Antibody Fv designs against the UPF0235 protein NSJP_0417

The binder covered a surface of NSJP_0417, a UPF0235 protein from Nitrospira, formed by a central helix, the loop and short helix after it, and an arginine-rich helix near the C-terminus. All structures and binding effects described here were inferred by computation, and none was observed experimentally.

Target sequence: MTTSLLCDGKDGTVLTIHLQPKSSRTAWVGKRGDALKVRVAAAPVDGEANDALIAFLAGEFDVAARAISIESGFTGRRKRLLIRGVSARQLEARLSRYGWW

Starting Fv: VH: EVQLVESGGGLVQPKGSLKLSCAASGFTFSDFRMNWVRQAPGKGLEWVARIHYKPANYATYYADSVKDRFTISRDDSQSMLYLQMNNLKTEDTAMYYCVRPLLIDSDDDDDYNRDYWGQGTLVTVSA VL: DIQMTQSTSSLSASLGDRVTISCRASQDIYYFLNWYQQKPDGTVKVLIYYAKNLASGVPSRFSGSGSGTDYSLTISNLEQEDIATYFCQQQLYSTWTFGGGTKLEIK

Modelled complex:
């Protein structure tokens, strides 16, 4: 079942992220409400933290960084990102190993 | 043009050690995660190890058959991938390939939605 | 560990034939299934990624199908250059697992 944190789109999957900048390292933190929390080791300047998040997700989902775009929340900590080339069911299956839901 | 050139293969005795290298060129090496894949003579392909890039904390993953004996590493400044192989066994005899795996992209770019393999370097573990 | 089984180790067919190669996973892999071609000279490339998607530069006579645990590679209108060994491979989680391979010969 697709939840609000993972939604099918025409070209891929929309993932809802709560971003925590200025961390010691980049990593998944866990589920936070209807979002997945990620910490990044980048300054909270919009371009830097967003670039770090995109690079992290690209590595986690085997997609090119340019296949990921911020659909909303560009300047905020709550972001919705489109991840092209993978379905919501695929991302849900891959993430399920973490036991967050 | 993307190129991956492996080196460092050779003949080694059981319980010995060997370090493989892969020189990468034609792409921004630091943006890509990298793999080692091997093939024993007359056998199928076997994944060995993967290393991610700096934004993913250089995370490493290993096949169970090589875990705790092999170490994958990279030097982004020299565009080099490495495989340190310790406590070698005869079953480690194989051609070892450096692989830049497929990255999914929506654009019709020749560099994405495909993989790149080196020519391989042969490791023979024999008493 | 996710085991990948290619029950047919070798297959003979004629030029122009339609050939199907099968692969079975030990559990549901949610379309995280790739197909690779290894030519007789040893060169390897991906043909199909995520079960159904054609990799860049691969002829449209190659196609992939399947879901769950059962996947197939189909080659329509077989050509001489398609002499190769074909491997399936799963990448659901952090480890990759290849099938044993299917060697394709042309009579």
């Amino acid at each position: 079942m697709t939840t609000s944190l993972l939604c099918d789109g025409k070209d891929g999957t929309v993932l809802t992220i709560h971003l925590q900048p200025k961390s010691s390292r980049t990593a998944w933190v866990g589920k936070r409400g209807d979002a997945l929390k990620v910490r990044v080791a980048a300054a909270p300047v919009d371009g830097e933290a967003n670039d770090a998040l995109i690079a992290f997700l690209a590595g986690e989902f085997d997609v090119a960084a340019r296949a990921i775009s911020i659909e909303s929340g560009f300047t905020g900590r709550r972001k919705r990102l489109l991840i092209r080339g993978v379905s919501a069911r695929q991302l849900e299956a891959r993430l399920s190993r973490y036991g967050w839901w | 043009e993307v190129q991956l050139v492996e080196s460092g293969g050779g003949l080694v005795q059981p319980k010995g050690s060997l370090k493989l290298s892969c020189a990468a060129s034609g792409f921004t090496f630091s943006d890509f995660r990298m793999n080692w894949v091997r093939q024993a003579p007359g056998k199928g392909l076997e994944w060995v190890a993967r290393i991610h890039y700096k934004p993913a904390n250089y995370a490493t993953y290993y096949a169970d058959s090589v875990k705790d004996r092999f170490t994958i590493s990279r030097d982004d400044s020299q565009s080099m991938l490495y495989l340190q192989m310790n406590n070698l066994k005869t079953e480690d005899t194989a051609m070892y390939y450096c692989v830049r795996p497929l990255l999914i992209d929506s654009d019709d770019d020749d560099d994405y939605n495909r993989d790149y393999w080196g020519q391989g370097t042969l490791v023979t573990v024999s008493a | 560990d996710i085991q990948m089984t290619q029950s047919t180790s070798s297959l003979s067919a004629s030029l122009g034939d339609r050939v199907t190669i099968s692969c079975r996973a030990s559990q549901d892999i949610y379309y995280f299934l790739n197909w690779y071609q290894q030519k007789p000279d040893g060169t390897v490339k991906v043909l199909i990624y995520y079960a159904k998607n054609l990799a860049s530069g691969v002829p449209s006579r190659f196609s992939g199908s399947g879901s769950g645990t059962d996947y197939s590679l189909t080659i329509s209108n077989l050509e001489q250059e398609d002499i190769a060994t074909y491997f399936c491979q799963q990448q659901l989680y952090s480890t990759w697992t290849f099938g044993g391979g299917t060697k394709l010969e042309i009579k």

Numbering is sequential along each chain. Binder residues are marked VH or VL, and unmarked residues belong to the target. In the starting design, CDR-H1 and CDR-H2 met the helix carrying Ala55 and Gly59, CDR-H3 ran along Asp62 to Arg66, and VL faced the stretch from Val86 to Arg97. This was the first working design, the running best on which mutants were built and against which they were compared.

Mutant 1 had histidine in place of VH Asp111, arginine in place of VL Phe32 and serine in place of VL Trp96. The result was a large predicted loss, with no reliable model of the complex. Of the original residues, only VL Phe32 had made steady contact, lying against Gln90 and Arg94. An arginine there may have been repelled by Arg94, although the other replacements could have disturbed the binder's loops.

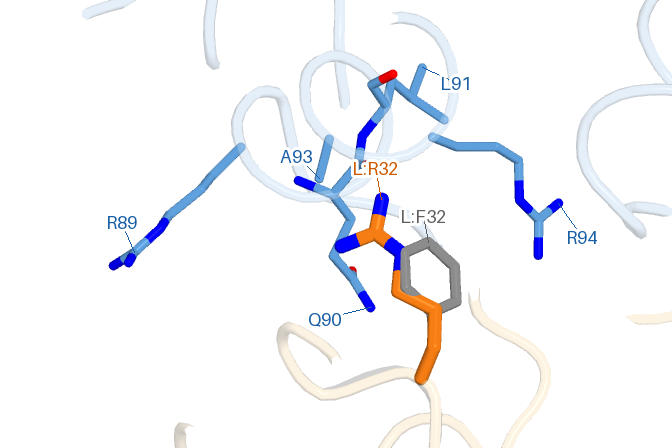
Arginine (orange) in place of VL Phe32 (gray), laid onto the earlier pose near target Gln90 and Arg94 (blue). Only one of the repeated predictions is pictured each time, with dashes for its possible hydrogen bonds; the text counts only contacts that most of the models share.

Mutant 2 had serine in place of VL Tyr30 and glutamine in place of VL Phe32. It came out far behind in the prediction, and its placement was uncertain. These CDR-L1 rings had covered Arg89, Gln90, Ala93 and Arg94. Smaller polar side chains probably could not shield as much of the helix.

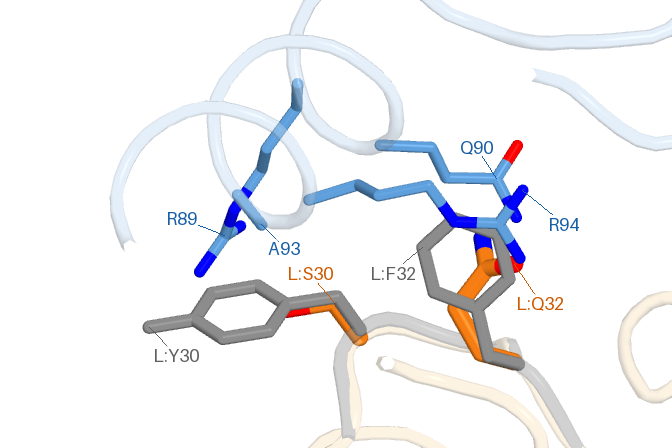
Serine and glutamine in place of VL Tyr30 and VL Phe32, laid onto the earlier pose near Arg89, Gln90, Ala93 and Arg94.

Mutant 3 had tryptophan in place of VH Pro55 and lysine in place of VH Ile104. Predicted affinity was much lower, and no dependable complex emerged. The proline had rested against Ala55. The isoleucine had lain against Val63 and Gly85 while forming main-chain hydrogen bonds with Asp62 and Ala64. A charge in that nonpolar spot, or the bulk of tryptophan, could have been responsible.

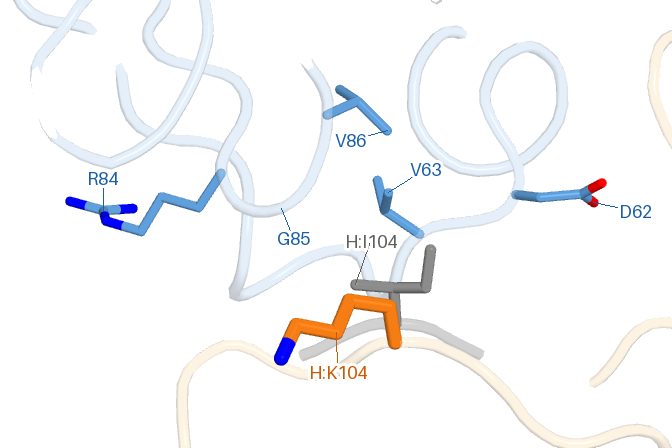
Lysine in place of VH Ile104, with Asp62, Val63 and Gly85.

Mutant 4 had methionine in place of VH Leu103 and phenylalanine in place of VL Leu92. A large predicted loss followed, without a trustworthy binding mode. VH Leu103 had touched Asp62 and Val63, while VL Leu92 had touched Ala93 and bonded to Arg94 through its backbone. Both replacements were hydrophobic, so shape may have mattered, but neither could be blamed alone.

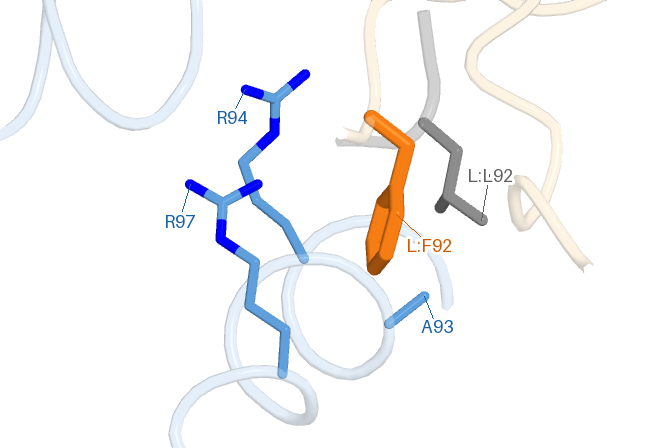
Phenylalanine in place of VL Leu92, with Ala93, Arg94 and Arg97.

Mutant 5 had asparagine in place of VH Pro55, histidine in place of VH Tyr112 and arginine in place of VL Tyr50. Predicted affinity was lower. The asparagine kept the Ala55 contact and added Ala52, but the histidine only grazed Ala64, where tyrosine had covered both Ala64 and Arg66. The arginine exchanged contact with Val86 for hydrogen bonds to the backbone of Phe61 and Gly85, bringing its charge close to Arg94. Repulsion and lost packing plausibly outweighed the new bonds.

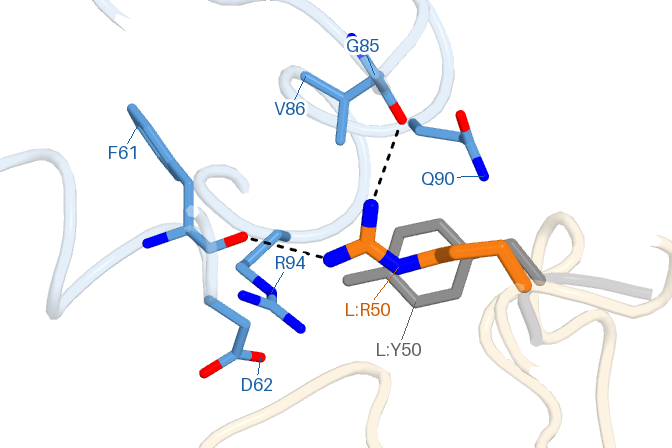
Arginine in place of VL Tyr50, with Phe61, Gly85, Val86 and Arg94.

Mutant 6 had leucine in place of VH Ile104 and arginine in place of VL Tyr31. It came out behind in the prediction. Leucine kept the main-chain bonds but lay against Asp62 and Val63, leaving Gly85. The arginine found no steady partner, whereas tyrosine had brushed Gln90. Elsewhere, small gains at Ala64 and Ser96 came with loss of the VL Tyr30 bond to Gln90 and of VH Asp105 packing against Arg66. Added positive charge near the basic helix may have contributed.

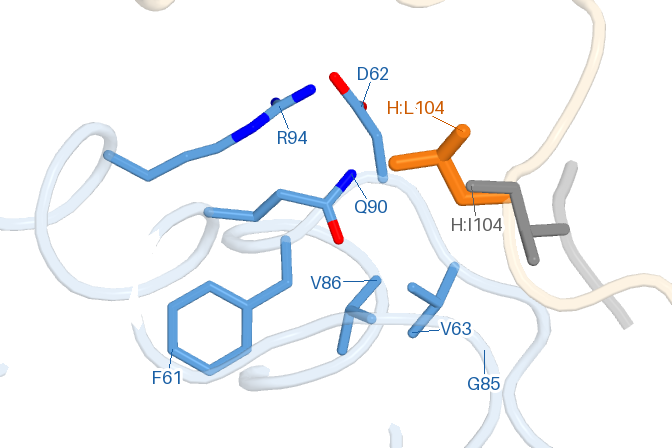
Leucine in place of VH Ile104, with Asp62, Val63 and Gly85.

Mutant 7 had serine in place of VH Asp110 and tyrosine in place of VL Ser94. It brought a predicted gain and became the working design. The tyrosine lay against Arg97, which the original serine had hardly reached; aromatic rings suit the broad, flat end of an arginine. VH Ser110 just touched Arg66, where aspartate had made no steady contact, and VH Asp109 lost its salt bridge to Arg66. The ring seemed the likelier source of the gain, though it was not tested alone.

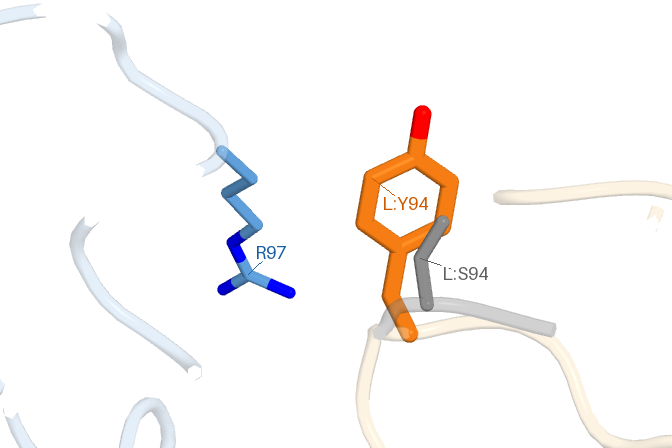
Tyrosine in place of VL Ser94, with Arg97.

Mutant 8 had leucine in place of VH Ile104, phenylalanine in place of VL Leu92 and glycine in place of VL Tyr93. Predicted affinity fell sharply, and the complex could not be modelled with confidence. Glycine removed a ring that had lain against Arg94 and Arg97 and may have loosened CDR-L3, but the effects of the three replacements could not be separated.

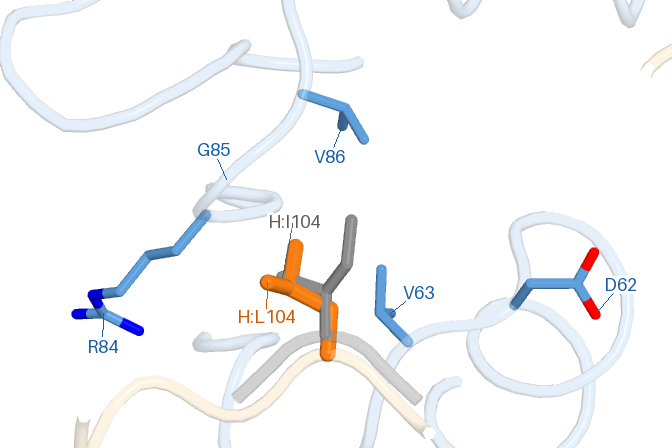
Leucine in place of VH Ile104, with Val63, Arg84 and Gly85.

Mutant 9 had leucine in place of VH Ile104 and histidine in place of VL Gln91. Predicted affinity was essentially unchanged, and the working design stayed. Leucine kept Val63, Gly85 and the main-chain bond with Ala64, but lost that with Asp62. Histidine kept the backbone bond to Arg94 and traded glutamine's hydrogen bond to Asp62 for another to Arg94. VL Tyr94 gained a bond to Arg97, while VH Leu103 left Asp62 and VL Tyr50 left Val86. These exchanges apparently balanced.

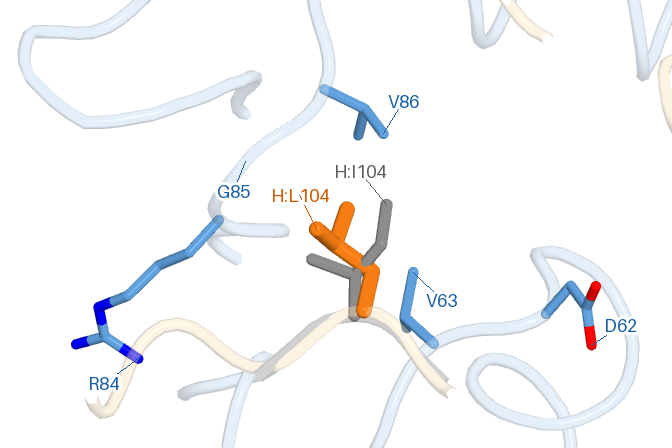
Leucine in place of VH Ile104, with Asp62, Val63 and Gly85.

Mutant 10 had phenylalanine in place of VH Ile104 and aspartate in place of VL Leu92. It finished far behind in the prediction, with no reliable placement. The ring may have been too bulky beside Val63 and Gly85. Aspartate might seem suited to the nearby arginines, but VL Leu92 had bonded to Arg94 through its backbone, which needs no side-chain charge.

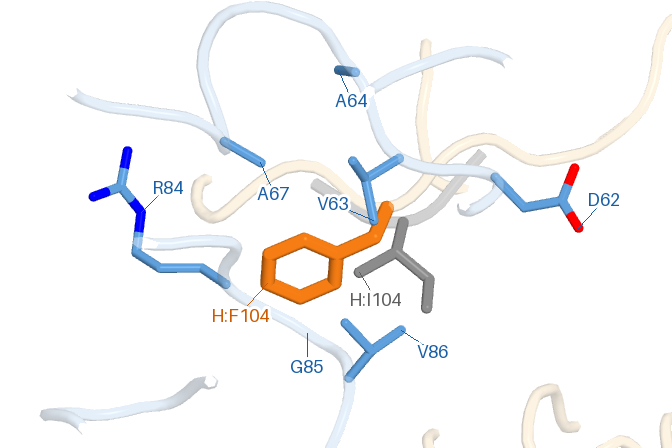
Phenylalanine in place of VH Ile104, with Val63, Ala64, Arg84 and Gly85.

Mutant 11 had glutamate in place of VH Asp105 and leucine in place of VL Phe32. The predicted loss was large and the binding mode uncertain. The aspartate had fitted against Ala64 and formed a salt bridge with Arg66; glutamate kept the charge but lengthened its reach. Leucine removed the flat face against Gln90 and Arg94. Geometry may have mattered at either site.

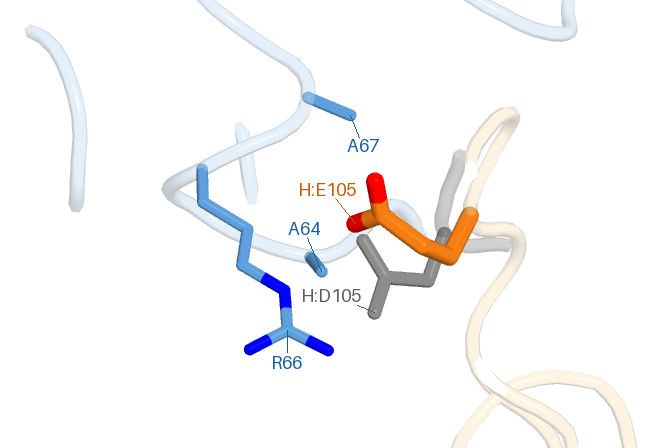
Glutamate in place of VH Asp105, with Ala64, Arg66 and Ala67.

Mutant 12 had proline in place of VH Ile104 and arginine in place of VL Tyr30. Predicted affinity was far lower, and no credible complex was obtained. Proline lacks an amide hydrogen, so it probably disrupted the main-chain pairing with Asp62 and Ala64. The arginine also put positive charge by the basic helix, where tyrosine had touched Ala93.

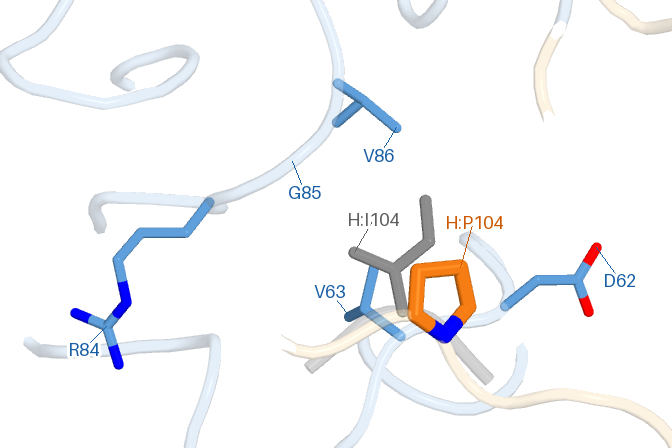
Proline in place of VH Ile104, laid onto the earlier pose near Asp62, Val63 and Gly85.

Mutant 13 had tyrosine in place of VH Asn57, phenylalanine in place of VH Leu103 and leucine in place of VH Ile104. It showed a large predicted loss and could not be positioned reliably. The asparagine had bonded to the backbone of Thr26, and VH Leu103 had touched Asp62. Since mutant 9 had tolerated VH Leu104, crowding by one or both new rings was the likelier cause.

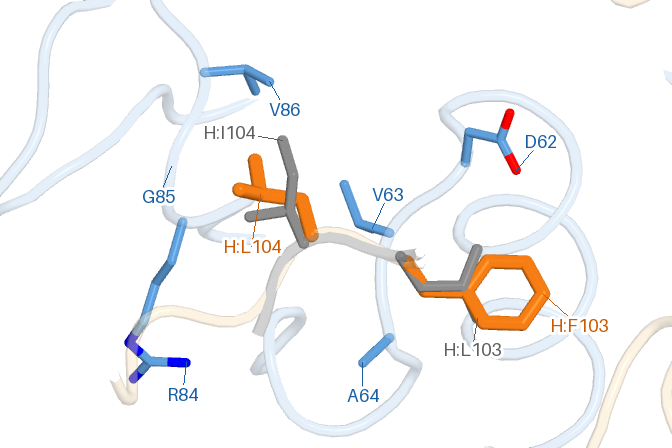
Phenylalanine and leucine in place of VH Leu103 and VH Ile104, with Asp62, Val63 and Ala64.

Mutant 14 had phenylalanine in place of VH Ile104 and glycine in place of VH Ser110. It came out far behind in the prediction. The ring reached Arg84 as well as Val63 and Gly85, but the main-chain bond with Asp62 was lost. Glycine gave up a light touch on Arg66, and VH Asp109 regained its salt bridge there. These contacts did not explain so large a drop; strain from the ring or a more flexible loop was possible.

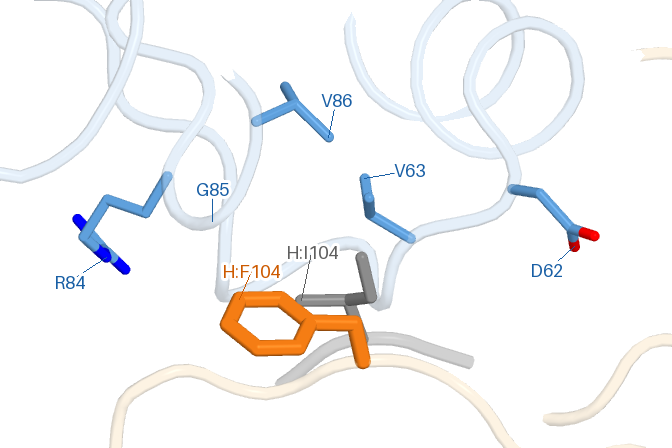
Phenylalanine in place of VH Ile104, with Val63, Arg84 and Gly85.

Mutant 15 had arginine in place of VH Ala56, leucine in place of VH Ile104 and histidine in place of VL Gln91. Predicted affinity was higher, and it became the working design. Where alanine had only skimmed Phe56, arginine lay along Phe56, Gly59 and Glu60 and formed a salt bridge with Glu60. Leucine preserved the isoleucine's contacts, and histidine kept the backbone bond to Arg94 but lost Asp62. VH Asp107 gained a salt bridge to Arg66 and VL Tyr94 a bond to Arg97, while VL Tyr50 left Val86. This mutant differed from the neutral mutant 9 only by the arginine, which pointed to it as the source of the gain.

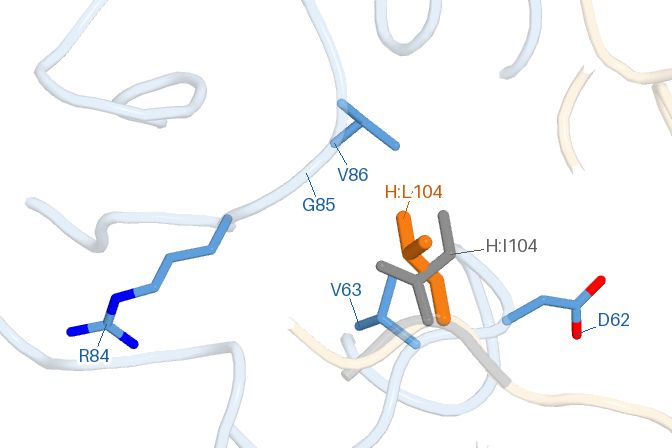
Leucine in place of VH Ile104, with Asp62, Val63 and Gly85.

Mutant 16 had aspartate in place of VH His52, phenylalanine in place of VL Leu92 and glycine in place of VL Tyr93. It drew level in the prediction and was not adopted. The aspartate lost a marginal contact with Gly59. Glycine gave up most of the tyrosine's contact with Arg94 and Arg97, but phenylalanine met Ala93 and added a backbone bond to Arg97, perhaps compensating. VH contacts shifted too, including loss of the VH Arg50 salt bridge to Asp62. The same VL pair had appeared in mutant 8, so its effect seemed to depend on context.

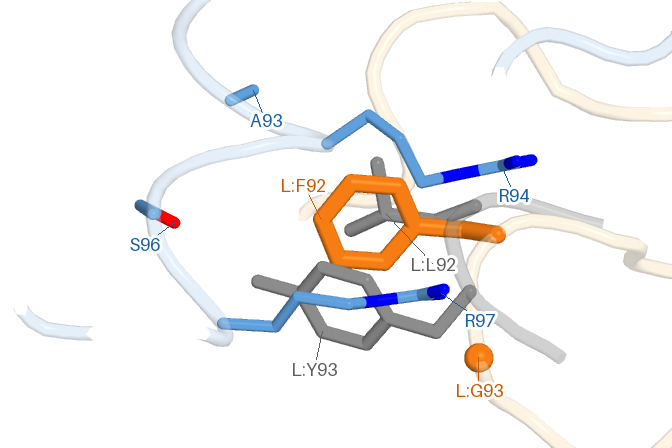
Phenylalanine and glycine in place of VL Leu92 and VL Tyr93, with Ala93, Arg94 and Arg97.

Mutant 17 had glycine in place of VH Tyr112, methionine in place of VL Leu92 and glycine in place of VL Tyr94. A large predicted loss resulted, with no dependable pose. VH Tyr112 had covered Ala64 and Arg66, while VL Tyr94 had lain against Arg97 and hydrogen-bonded to Glu60, Arg97 and Tyr98. Removing both rings probably weakened separate parts of the interface at once.

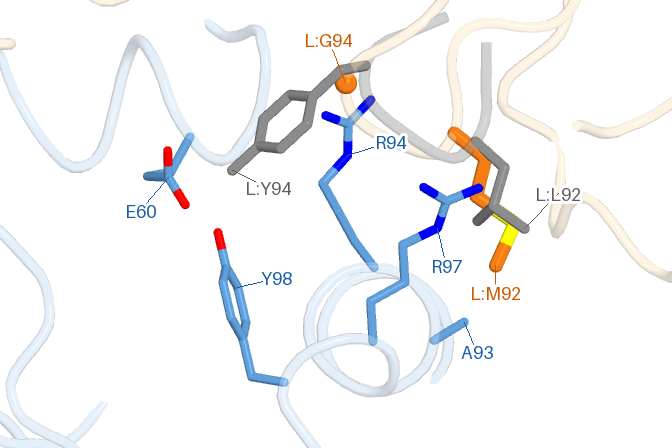
Methionine and glycine in place of VL Leu92 and VL Tyr94, with Glu60, Arg94, Arg97 and Tyr98.

Mutant 18 had phenylalanine in place of both VH Ser106 and VL Leu92. Predicted affinity was much lower. VH Phe106 spread over Arg66, Ala67 and Arg84, where serine had only grazed Arg84. VL Phe92 added Ala93 and kept the backbone bond to Arg94. VL Tyr50 regained Val86, while VL Tyr93 lost Arg94. The contacts did not account for the drop, and more contact had not meant a better prediction.

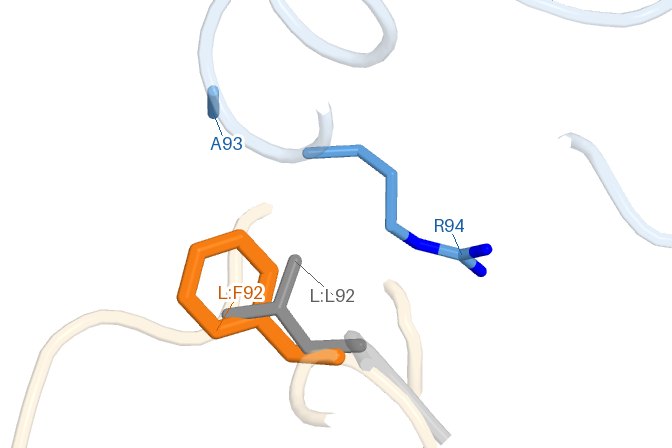
Phenylalanine in place of VL Leu92, with Ala93 and Arg94.

The best design overall was mutant 15, carrying VH Arg56, VH Leu104, VH Ser110, VL His91 and VL Tyr94. It came out far ahead of the start in the prediction, with a confidently modelled interface.

Final Fv: VH: EVQLVESGGGLVQPKGSLKLSCAASGFTFSDFRMNWVRQAPGKGLEWVARIHYKPRNYATYYADSVKDRFTISRDDSQSMLYLQMNNLKTEDTAMYYCVRPLLLDSDDDSDYNRDYWGQGTLVTVSA VL: DIQMTQSTSSLSASLGDRVTISCRASQDIYYFLNWYQQKPDGTVKVLIYYAKNLASGVPSRFSGSGSGTDYSLTISNLEQEDIATYFCQQHLYYTWTFGGGTKLEIK

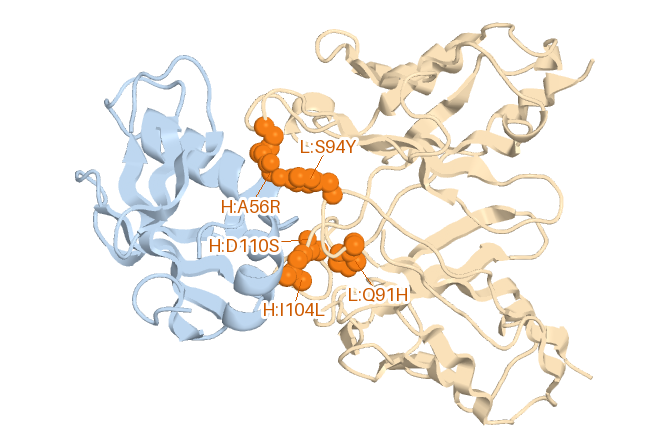
The final complex, with the target pale blue, the binder pale orange and the side chains that differ from the start as orange spheres.

The predictions favored a binder that matched this surface patch by patch. Positive charge suited the acidic residues, with VH Arg56 at Glu60 and VH Arg33 and VH Arg50 at Asp62. Arg66 took VH Asp105 and VH Asp107, with VH Tyr112 alongside. Between these patches, isoleucine or leucine at VH 104 fitted against Val63 and Gly85 while pairing with the target's main chain. The basic helix was covered by aromatic rings at VL 30, 32, 93 and 94, with backbone bonds to Arg94 from VL 91 and 92, although VL Tyr93 was dispensable in one combination.

The predictions disfavored mutants with new arginines on VL near that helix, with lysine, proline or phenylalanine at VH 104, with phenylalanine at VH 103 or 106, or without the rings at VL 30, VL 32 or VH 112. Those replacements all came in combinations, so each warning is less certain than the predicted benefit of VH Arg56.